The target was an RHS repeat protein from Selenomonas.

Target sequence: MLLSYRYDELGRKISQTDITGRQVNNRFDKSNQLVDICNEFDQSIVSFARDADGAIQKITHANGMWQDIAYDADKNIVSLTVATPDKILAQNTYRYDGNGQRIEKNELTGHNTTL

Starting minibinder sequence: LSFHALILKNGDVDPADYEVDTPPSDIFKMLSGSDSDGLPAQVPVRNKKTGEERKVDADRLIFID

This is the structural model for those sequences.
């Protein structure tokens, strides 16, 4: 089977099937924002939690990994954490100039969670 | 040999699916702070539908494999 896509009546991509027959299905909330991606057995691969403005605050993977995201008022990402249940893998903060260009990345050394 | 990923945007995800040849384990090593030159590491990605290539910040990748 060739790579194929299916769309709903709103034009949103709801399904993708690759040449091996593996299917990935997208789920949307009432505001038409993507909240979950599932395999062909409707088991979650990744899910998205959003704040009141609809911005993604947390990404949760089926293997237990998660990402936390924080934003400034202009929706630039100012912090990103990537972790497993046991360990912080990355904990980064970012600074931007007045034009929205990222000018600094701070990596928290030694994965501060080893304290 | 490619991995499926989405790209985190300003509070949402890019609606396209991407292929990434760099394995997730290598991406997570990059994110763990092995490099601190003051600029973000960028990773080549390929749009699965169109084949178009571009580079994106490694901390914007969401693997769905």
């Amino acid at each position: 089977m060739l790579l194929s896509y299916r769309y709903d009546e709103l034009g949103r991509k709801i399904s993708q099937t690759d040449i091996t027959g593996r299917q990935v299905n997208n789920r949307f909330d009432k505001s038409n924002q993507l909240v979950d991606i599932c395999n062909e057995f409707d088991q979650s691969i990744v899910s998205f939690a959003r704040d009141a403005d609809g911005a993604i605050q947390k990404i949760t993977h089926a293997n237990g990994m998660w990402q936390d995201i924080a934003y400034d008022a202009d929706k630039n990402i100012v912090s990103l954490t990537v972790a497993t249940p046991d360990k912080i893998l990355a904990q980064n903060t970012y600074r931007y100039d007045g034009n929205g260009q990222r000018i600094e990345k701070n990596e928290l050394t030694g994965h501060n969670t080893t304290l | 040999l490619s991995f499926h990923a989405l790209i985190l945007k300003n509070g949402d995800v890019d609606p396209a699916d991407y292929e990434v040849d760099t394995p997730p384990s290598d991406i997570f090593k990059m994110l763990s702070g092995s490099d601190s030159d003051g600029l973000p590491a960028q990773v080549p990605v390929r749009n699965k539908k169109t084949g178009e290539e571009r580079k994106v910040d490694a901390d914007r990748l969401i693997f769905i494999d």

All structures and effects on binding described here came from computational prediction, and none was measured.

The first candidate replaced G with R at binder position 11 and R with Y at position 60. G11 had formed a backbone-to-backbone hydrogen bond with target I56, while R60 lay against target I77, near the like charge of target R102. With these replacements, predicted recognition deteriorated sharply from that of the starting design, which remained the reference. No reliable bound arrangement emerged. A side chain at position 11 may have crowded the backbone pairing, but the tyrosine could also have been responsible.

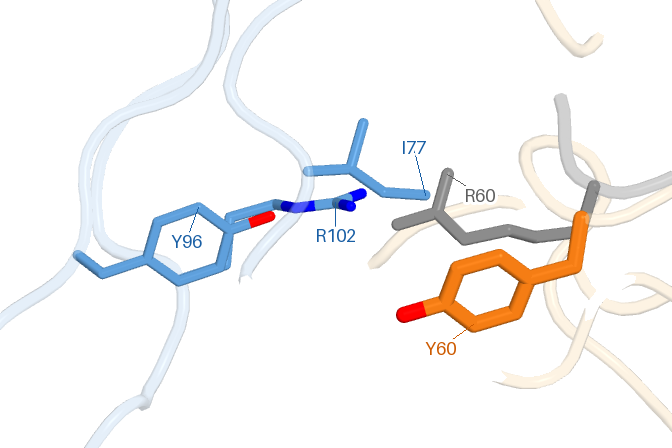
R to Y at position 60 beside target I77, Y96 and R102, with the old side chain gray, the new one orange and target residues blue. In every panel, a dashed line is a polar contact in that particular model; the discussion ignores those that don't recur across predictions.

The next candidate changed V to M at position 13 and D to E at position 65. V13 had rested on target F48, and D65 only grazed target R22. Against the target, this variant was predicted to perform far worse than the reference, and it could not be placed with confidence. Methionine may have fitted poorly where compact valine sat, although the replacements were not tested separately.

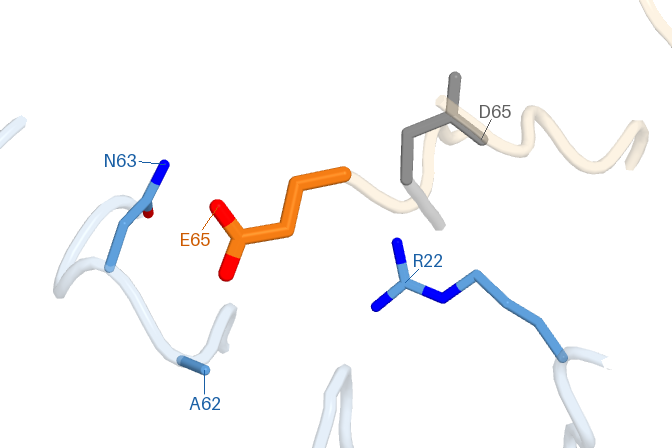
D to E at position 65, with target R22, A62 and N63.

L to T at position 31 altered a helix residue that had packed against target A90. The variant's predicted affinity was higher, and it became the reference. The backbone of T31 now hydrogen-bonded to target N92 and K105. Elsewhere, binder V13 reached target L34, and binder P15 and K48 bonded to target K13 and Q16 respectively, while binder L8 left target I69. A shorter side chain, branched close to the main chain, plausibly let the helix settle against its polar partners.

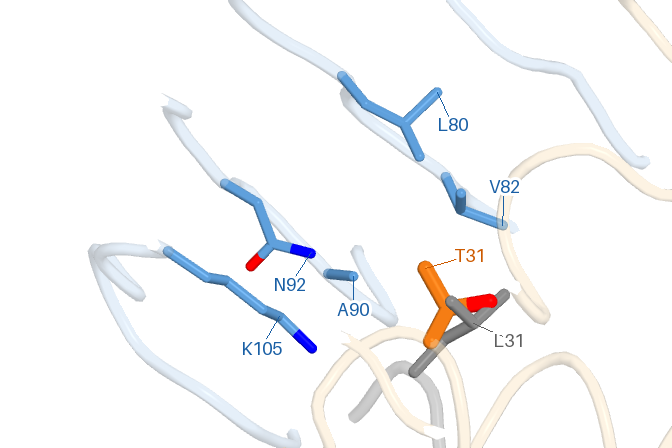
L to T at position 31, with target L80, V82, A90, N92 and K105.

N to Q at position 10 was combined with G to Y at position 11. N10 had scarcely reached target K75, whereas G11 paired with the backbone of target I56. Predicted binding dropped steeply, leaving no trustworthy pose. Loss of the glycine was again a suspect, since glycine allows close approaches and loop conformations that other residues resist.

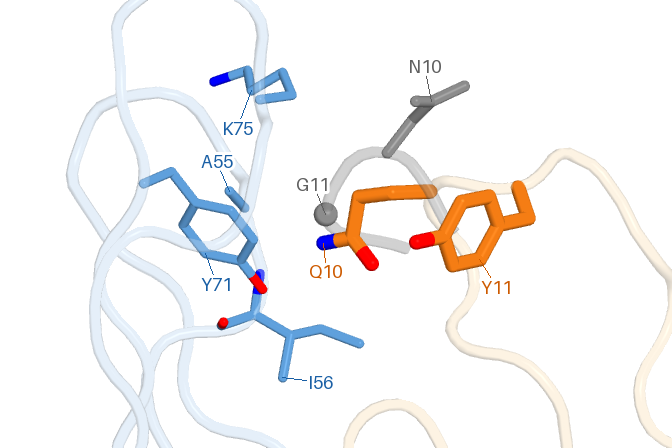
G to Y at position 11 and N to Q at position 10, overlaid on the reference's pose near target A55, I56, Y71 and K75.

P to Q at position 15 changed a loop residue whose backbone bonded to target K13. In a word, the prediction was neutral, and the reference stood. Q15 kept the same bond, and binder S32 picked up target A90. A contact made by the main chain apparently had little need of the proline ring.

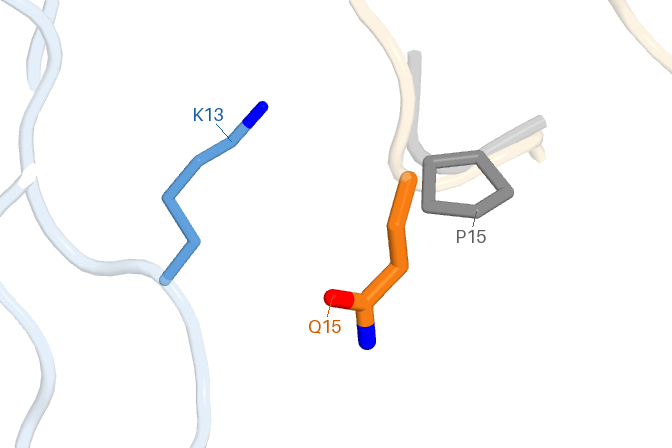
P to Q at position 15, with target K13.

Another candidate carried N to Y at position 10, G to Y at 11, D to K at 17 and G to E at 38. N10 had been marginal to the interface, but G11 and G38 paired with the backbones of target I56 and K105. D17 formed a salt bridge with target K13 and a hydrogen bond with target Q16. The prediction flagged a large possible loss of affinity, with no dependable complex. Removing the glycines or placing a positive charge beside target K13 could each have done the damage.

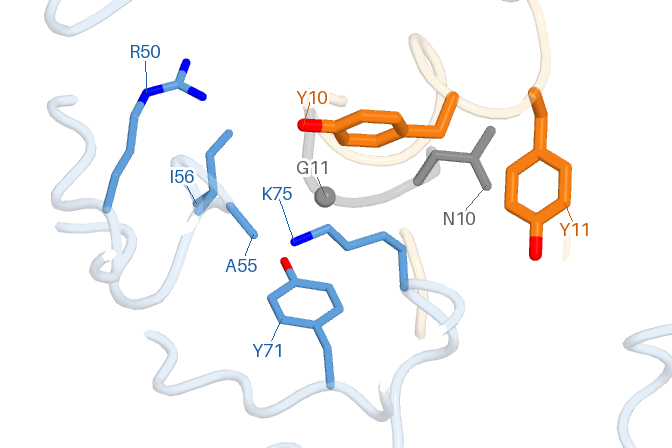
G to Y at position 11 and N to Y at position 10, overlaid on the reference's pose near target R50, A55, I56, Y71 and K75.

I to F at position 64 enlarged a residue that had packed on target I37 and bonded through its backbone to target R22. Once this replacement was made, modelled recognition deteriorated. F64 touched target I37, I45 and V46, but the bond to R22 disappeared and binder V13 lost target F48. The ring may have reached more of this hydrophobic patch at the price of shifting the binder elsewhere.

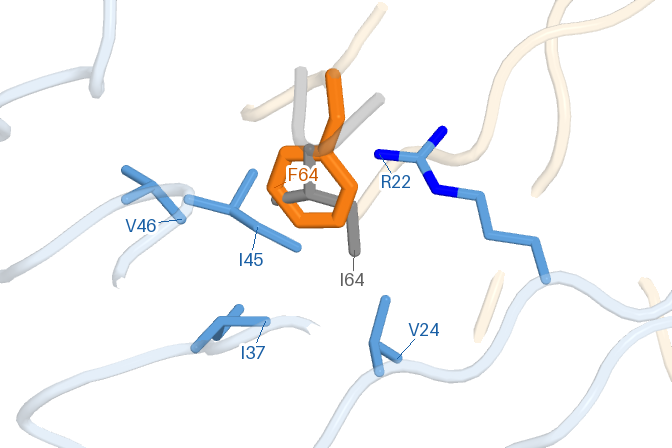
I to F at position 64, with target R22, V24, I37, I45 and V46.

L to F at position 61 concerned a strand residue with no persistent target contact. The variant performed far worse than the reference in the prediction, and no convincing pose was found. Interface contacts did not explain this, though the larger side chain might have disturbed the binder's own fold.

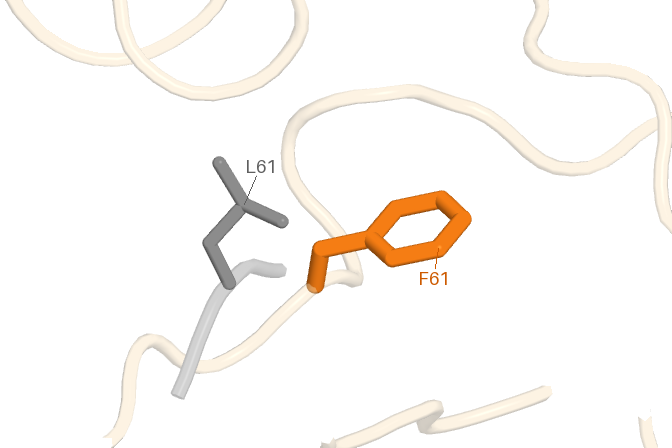
L to F at position 61, with no target residue near enough to be drawn.

S to G at position 32 removed a helix side chain that had hydrogen-bonded to the backbone of target L89. The computed affinity seemed about the same, and the serine was retained. G32 only brushed target K105 and E107, suggesting that the lost bond had contributed little.

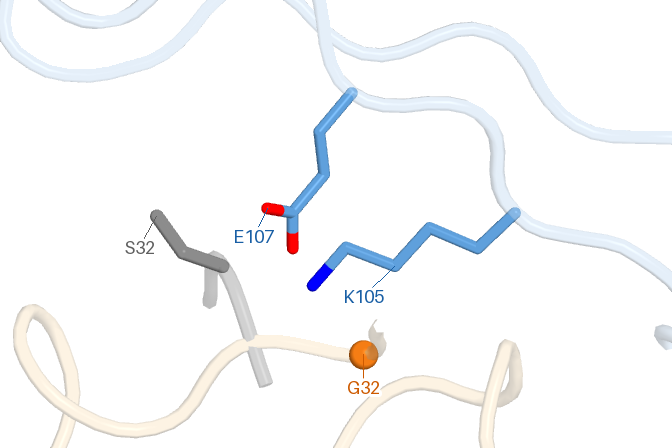
S to G at position 32, with the old binder overlaid on the new pose beside target K105 and E107.

I to L at position 64 revisited the residue that met target I37 and R22. Predicted binding stayed level, so the reference was unchanged. L64 packed on target I37 and I45, and binder K48 gained a salt bridge with target D18. Meanwhile, binder D17 lost its bond to target Q16 and binder I62 left target F48. The patch appeared to accept either of these similarly sized aliphatic residues.

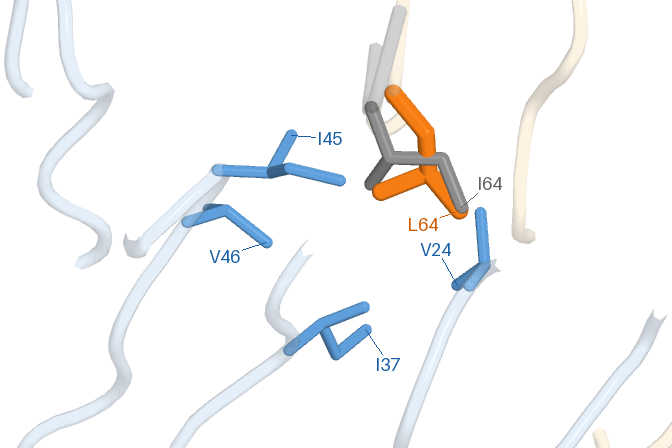
I to L at position 64, with target V24, I37, I45 and V46.

The following candidate combined T to I at position 31, G to S at 33, K to D at 49 and D to Q at 65. T31 had made backbone bonds to target N92 and K105, and D65 a salt bridge with target R22. G33 had only skimmed target K105 and E107, as K49 had target L3 and Y5. The computed verdict was better, and all four replacements entered the reference.

I31 kept the backbone bonds and added packing on target V82, consistent with a branch near the main chain suiting this site whether polar or not. The backbone of S33 bonded to target K105, and D49 both packed against and hydrogen-bonded to target Y5. Q65 gave up the salt bridge and was left grazing target I45. The new contacts presumably outweighed that loss, but no single replacement could be credited.

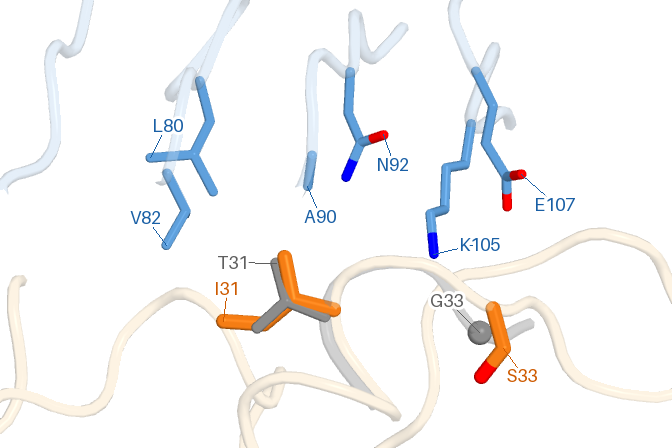
T to I at position 31 and G to S at position 33, with target L80, V82, A90, N92, K105 and E107.

H to L at position 4 came with S to D at 32, D to L at 59 and I to Y at 64. H4 had lightly touched target Q16 and V24, and S32 bonded to target L89. D59 lay on target L80 and formed a salt bridge with target R102, while I64 covered target V24, I37 and I45. The prediction signalled a severe possible loss of affinity and gave no credible pose. The missing charge at 59 and another aromatic ring at 64 were both plausible causes.

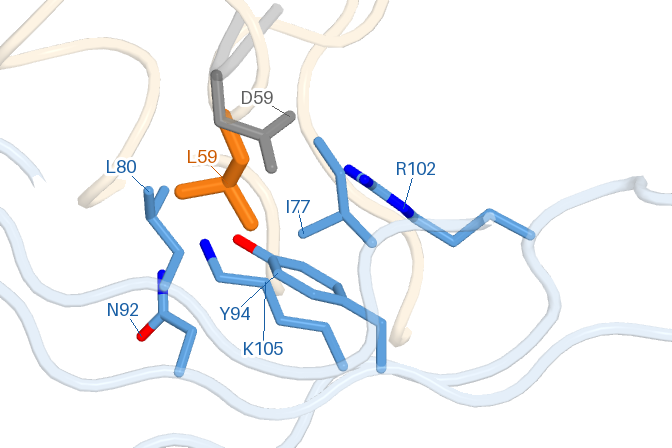
D to L at position 59, overlaid on the reference's pose near target I77, L80, N92, Y94, R102 and K105.

H to N at position 4 was paired with I to L at position 64, altering the faint contact with target Q16 and V24 and the packing on target V24, I37 and I45. With both in place, predicted recognition declined. N4 held no lasting contact, L64 only skirted its patch, and binder L8, D17 and P40 each lost an interaction. Leucine had been tolerated earlier, which cast suspicion on the asparagine, although the reference had since changed.

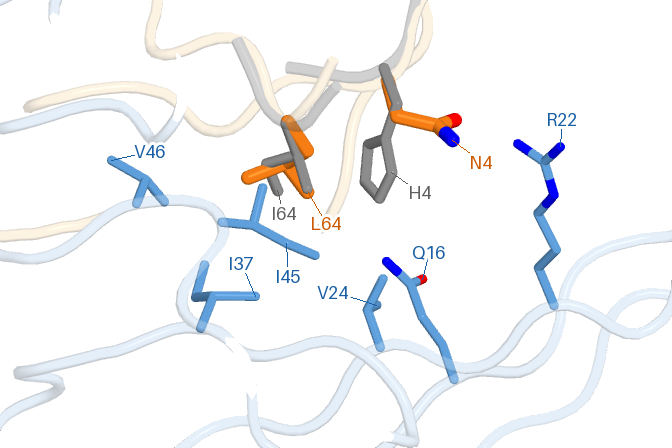
I to L at position 64 and H to N at position 4, with target Q16, R22, V24, I37, I45 and V46.

D to E at position 59 lengthened the acidic residue that met target L80 and R102. This variant was modelled to perform on par with the reference and was not adopted. E59 kept both contacts and added packing and a hydrogen bond with target Y94, but binder L39 lost target I103 and binder P40 lost target Y94 and K105. The gains and losses may have cancelled.

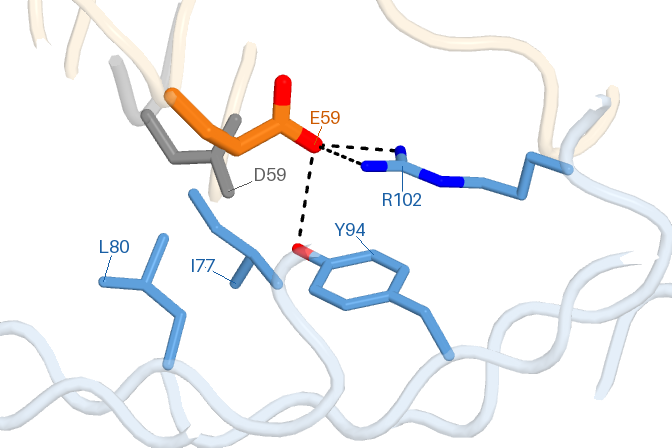
D to E at position 59, with target I77, L80, Y94 and R102.

A further candidate made the replacements D to L at position 49, D to E at 57, I to F at 62 and Q to Y at 65. D49 had bonded to target Y5, D57 formed a salt bridge with target R102, I62 packed on target F48 and I59, and Q65 hardly reached target I45. Its predicted affinity was lower than the reference's. F62 kept the same partners and Y65 met target R22, but L49 could not form the hydrogen bond and E57 had no stable contact. These polar losses probably contributed, though their shares were unresolved.

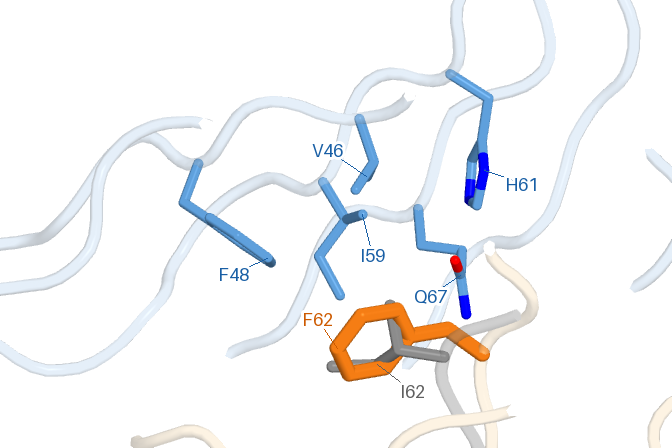
I to F at position 62, with target V46, F48, I59, H61 and Q67.

D to E at position 57 was then tried alone, at the residue that packed on and formed a salt bridge with target R102. Computed binding held level, and the aspartate stayed. E57 still lay against R102 but without the bridge. That ion pair therefore seemed dispensable, and this replacement was unlikely to explain the preceding decline by itself.

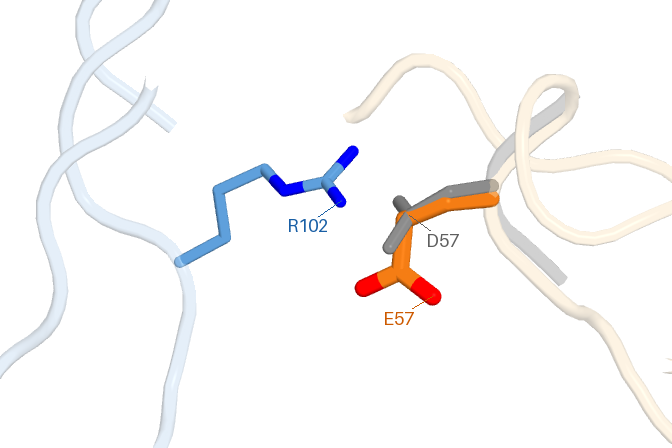
D to E at position 57, with target R102.

K to V at position 48 was joined to I to L at position 64. K48 had made only glancing contact with target Q16, while I64 packed on target V24, I37 and I45. Summed up, the prediction was better, and the pair passed into the reference. V48 packed on target M1 and L3, binder H4 joined it on both, and binder D17 reached target L3. L64 retained only target I37. Since leucine alone had been neutral in an earlier background, the likelier source of the gain was valine meeting the target's nonpolar N-terminal residues.

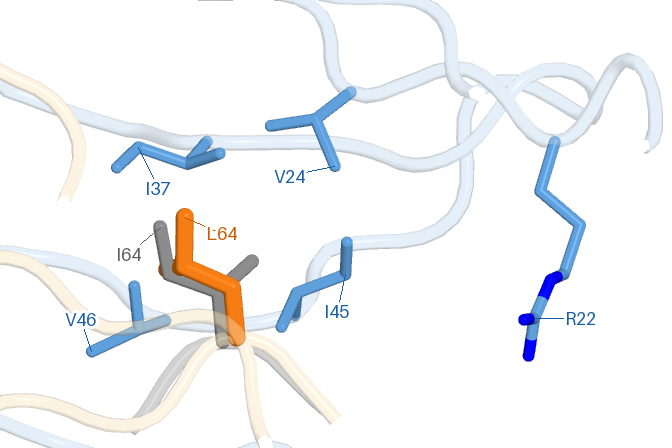
I to L at position 64, with target R22, V24, I37, I45 and V46.

V to S at position 48 and D to T at position 57 changed the residues touching target M1 and L3 and target R102, respectively. The prediction flagged a possible loss of affinity. S48 made only faint contact with M1 and L3, T57 disengaged, and binder H4 lost target L3. A small polar residue was probably a poor cover for the hydrophobic patch, though the loss of contact at 57 may also have mattered.

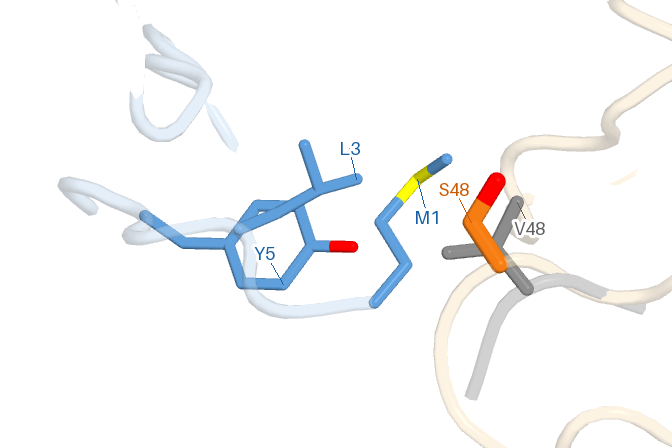
V to S at position 48, with target M1, L3 and Y5.

A to D at position 16 accompanied D to H at position 17. A16 had just reached target K13, whereas D17 formed a salt bridge with it, bonded to target Q16 and packed on target L3. With these replacements, recognition was expected to deteriorate. H17 kept Q16 but lost the bridge and L3, and D16 remained peripheral. Binder P15 also lost its bond to target K13, and binder H4 left target M1 and L3. An acid at 16 apparently could not substitute for the one at 17.

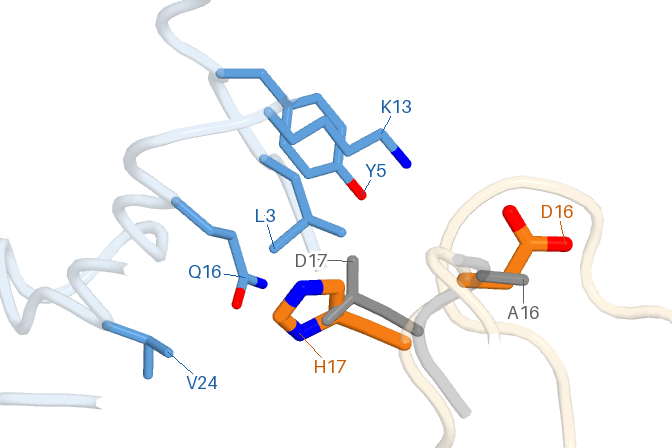
D to H at position 17 and A to D at position 16, with target L3, Y5, K13, Q16 and V24.

The best design overall carried I31, S33, V48, D49, L64 and Q65. It was predicted to bind far better than the starting design, with a confidently modelled interface.

Final sequence: LSFHALILKNGDVDPADYEVDTPPSDIFKMISSSDSDGLPAQVPVRNVDTGEERKVDADRLIFLQ

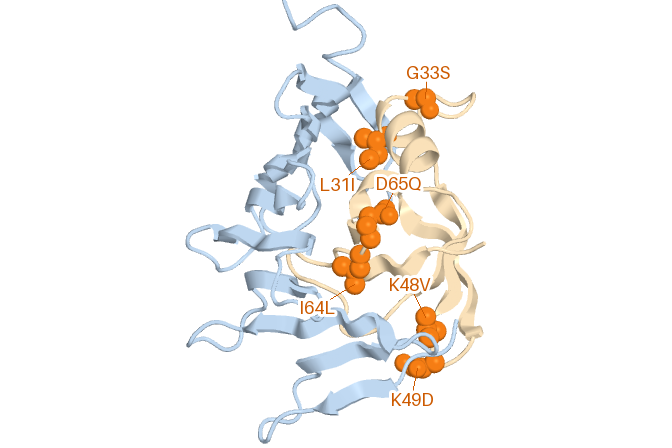
The whole final complex, with the target pale blue, the binder pale orange and side chains that differ from the start as orange spheres.

The predictions favored a binder that combined close backbone approaches with compact hydrophobic side chains. Binder positions 30, 31 and 33 offered backbone hydrogen bonds to target K105, with T or I at 31 also reaching target N92, and binder G11 paired with target I56. Nonpolar contact came from binder V48 on target M1 and L3, V13 and I62 on target F48, F28 on target M65 and V82, and I or L at 64 on target I37. Acidic residues were favored at binder position 17 facing target K13, at 49 facing target Y5, and at 59, where D or E met target R102. Binder D12 also paired with target R50, but was never varied.

Binder positions 15, 32 and 57 tolerated the single replacements tried, whereas the predictions disfavored F at 61 or 64. On the weaker evidence of combined replacements, they also argued against a large side chain at 11, methionine at 13, serine at 48, and the loss of H4 or of the acids at 17, 49 and 59.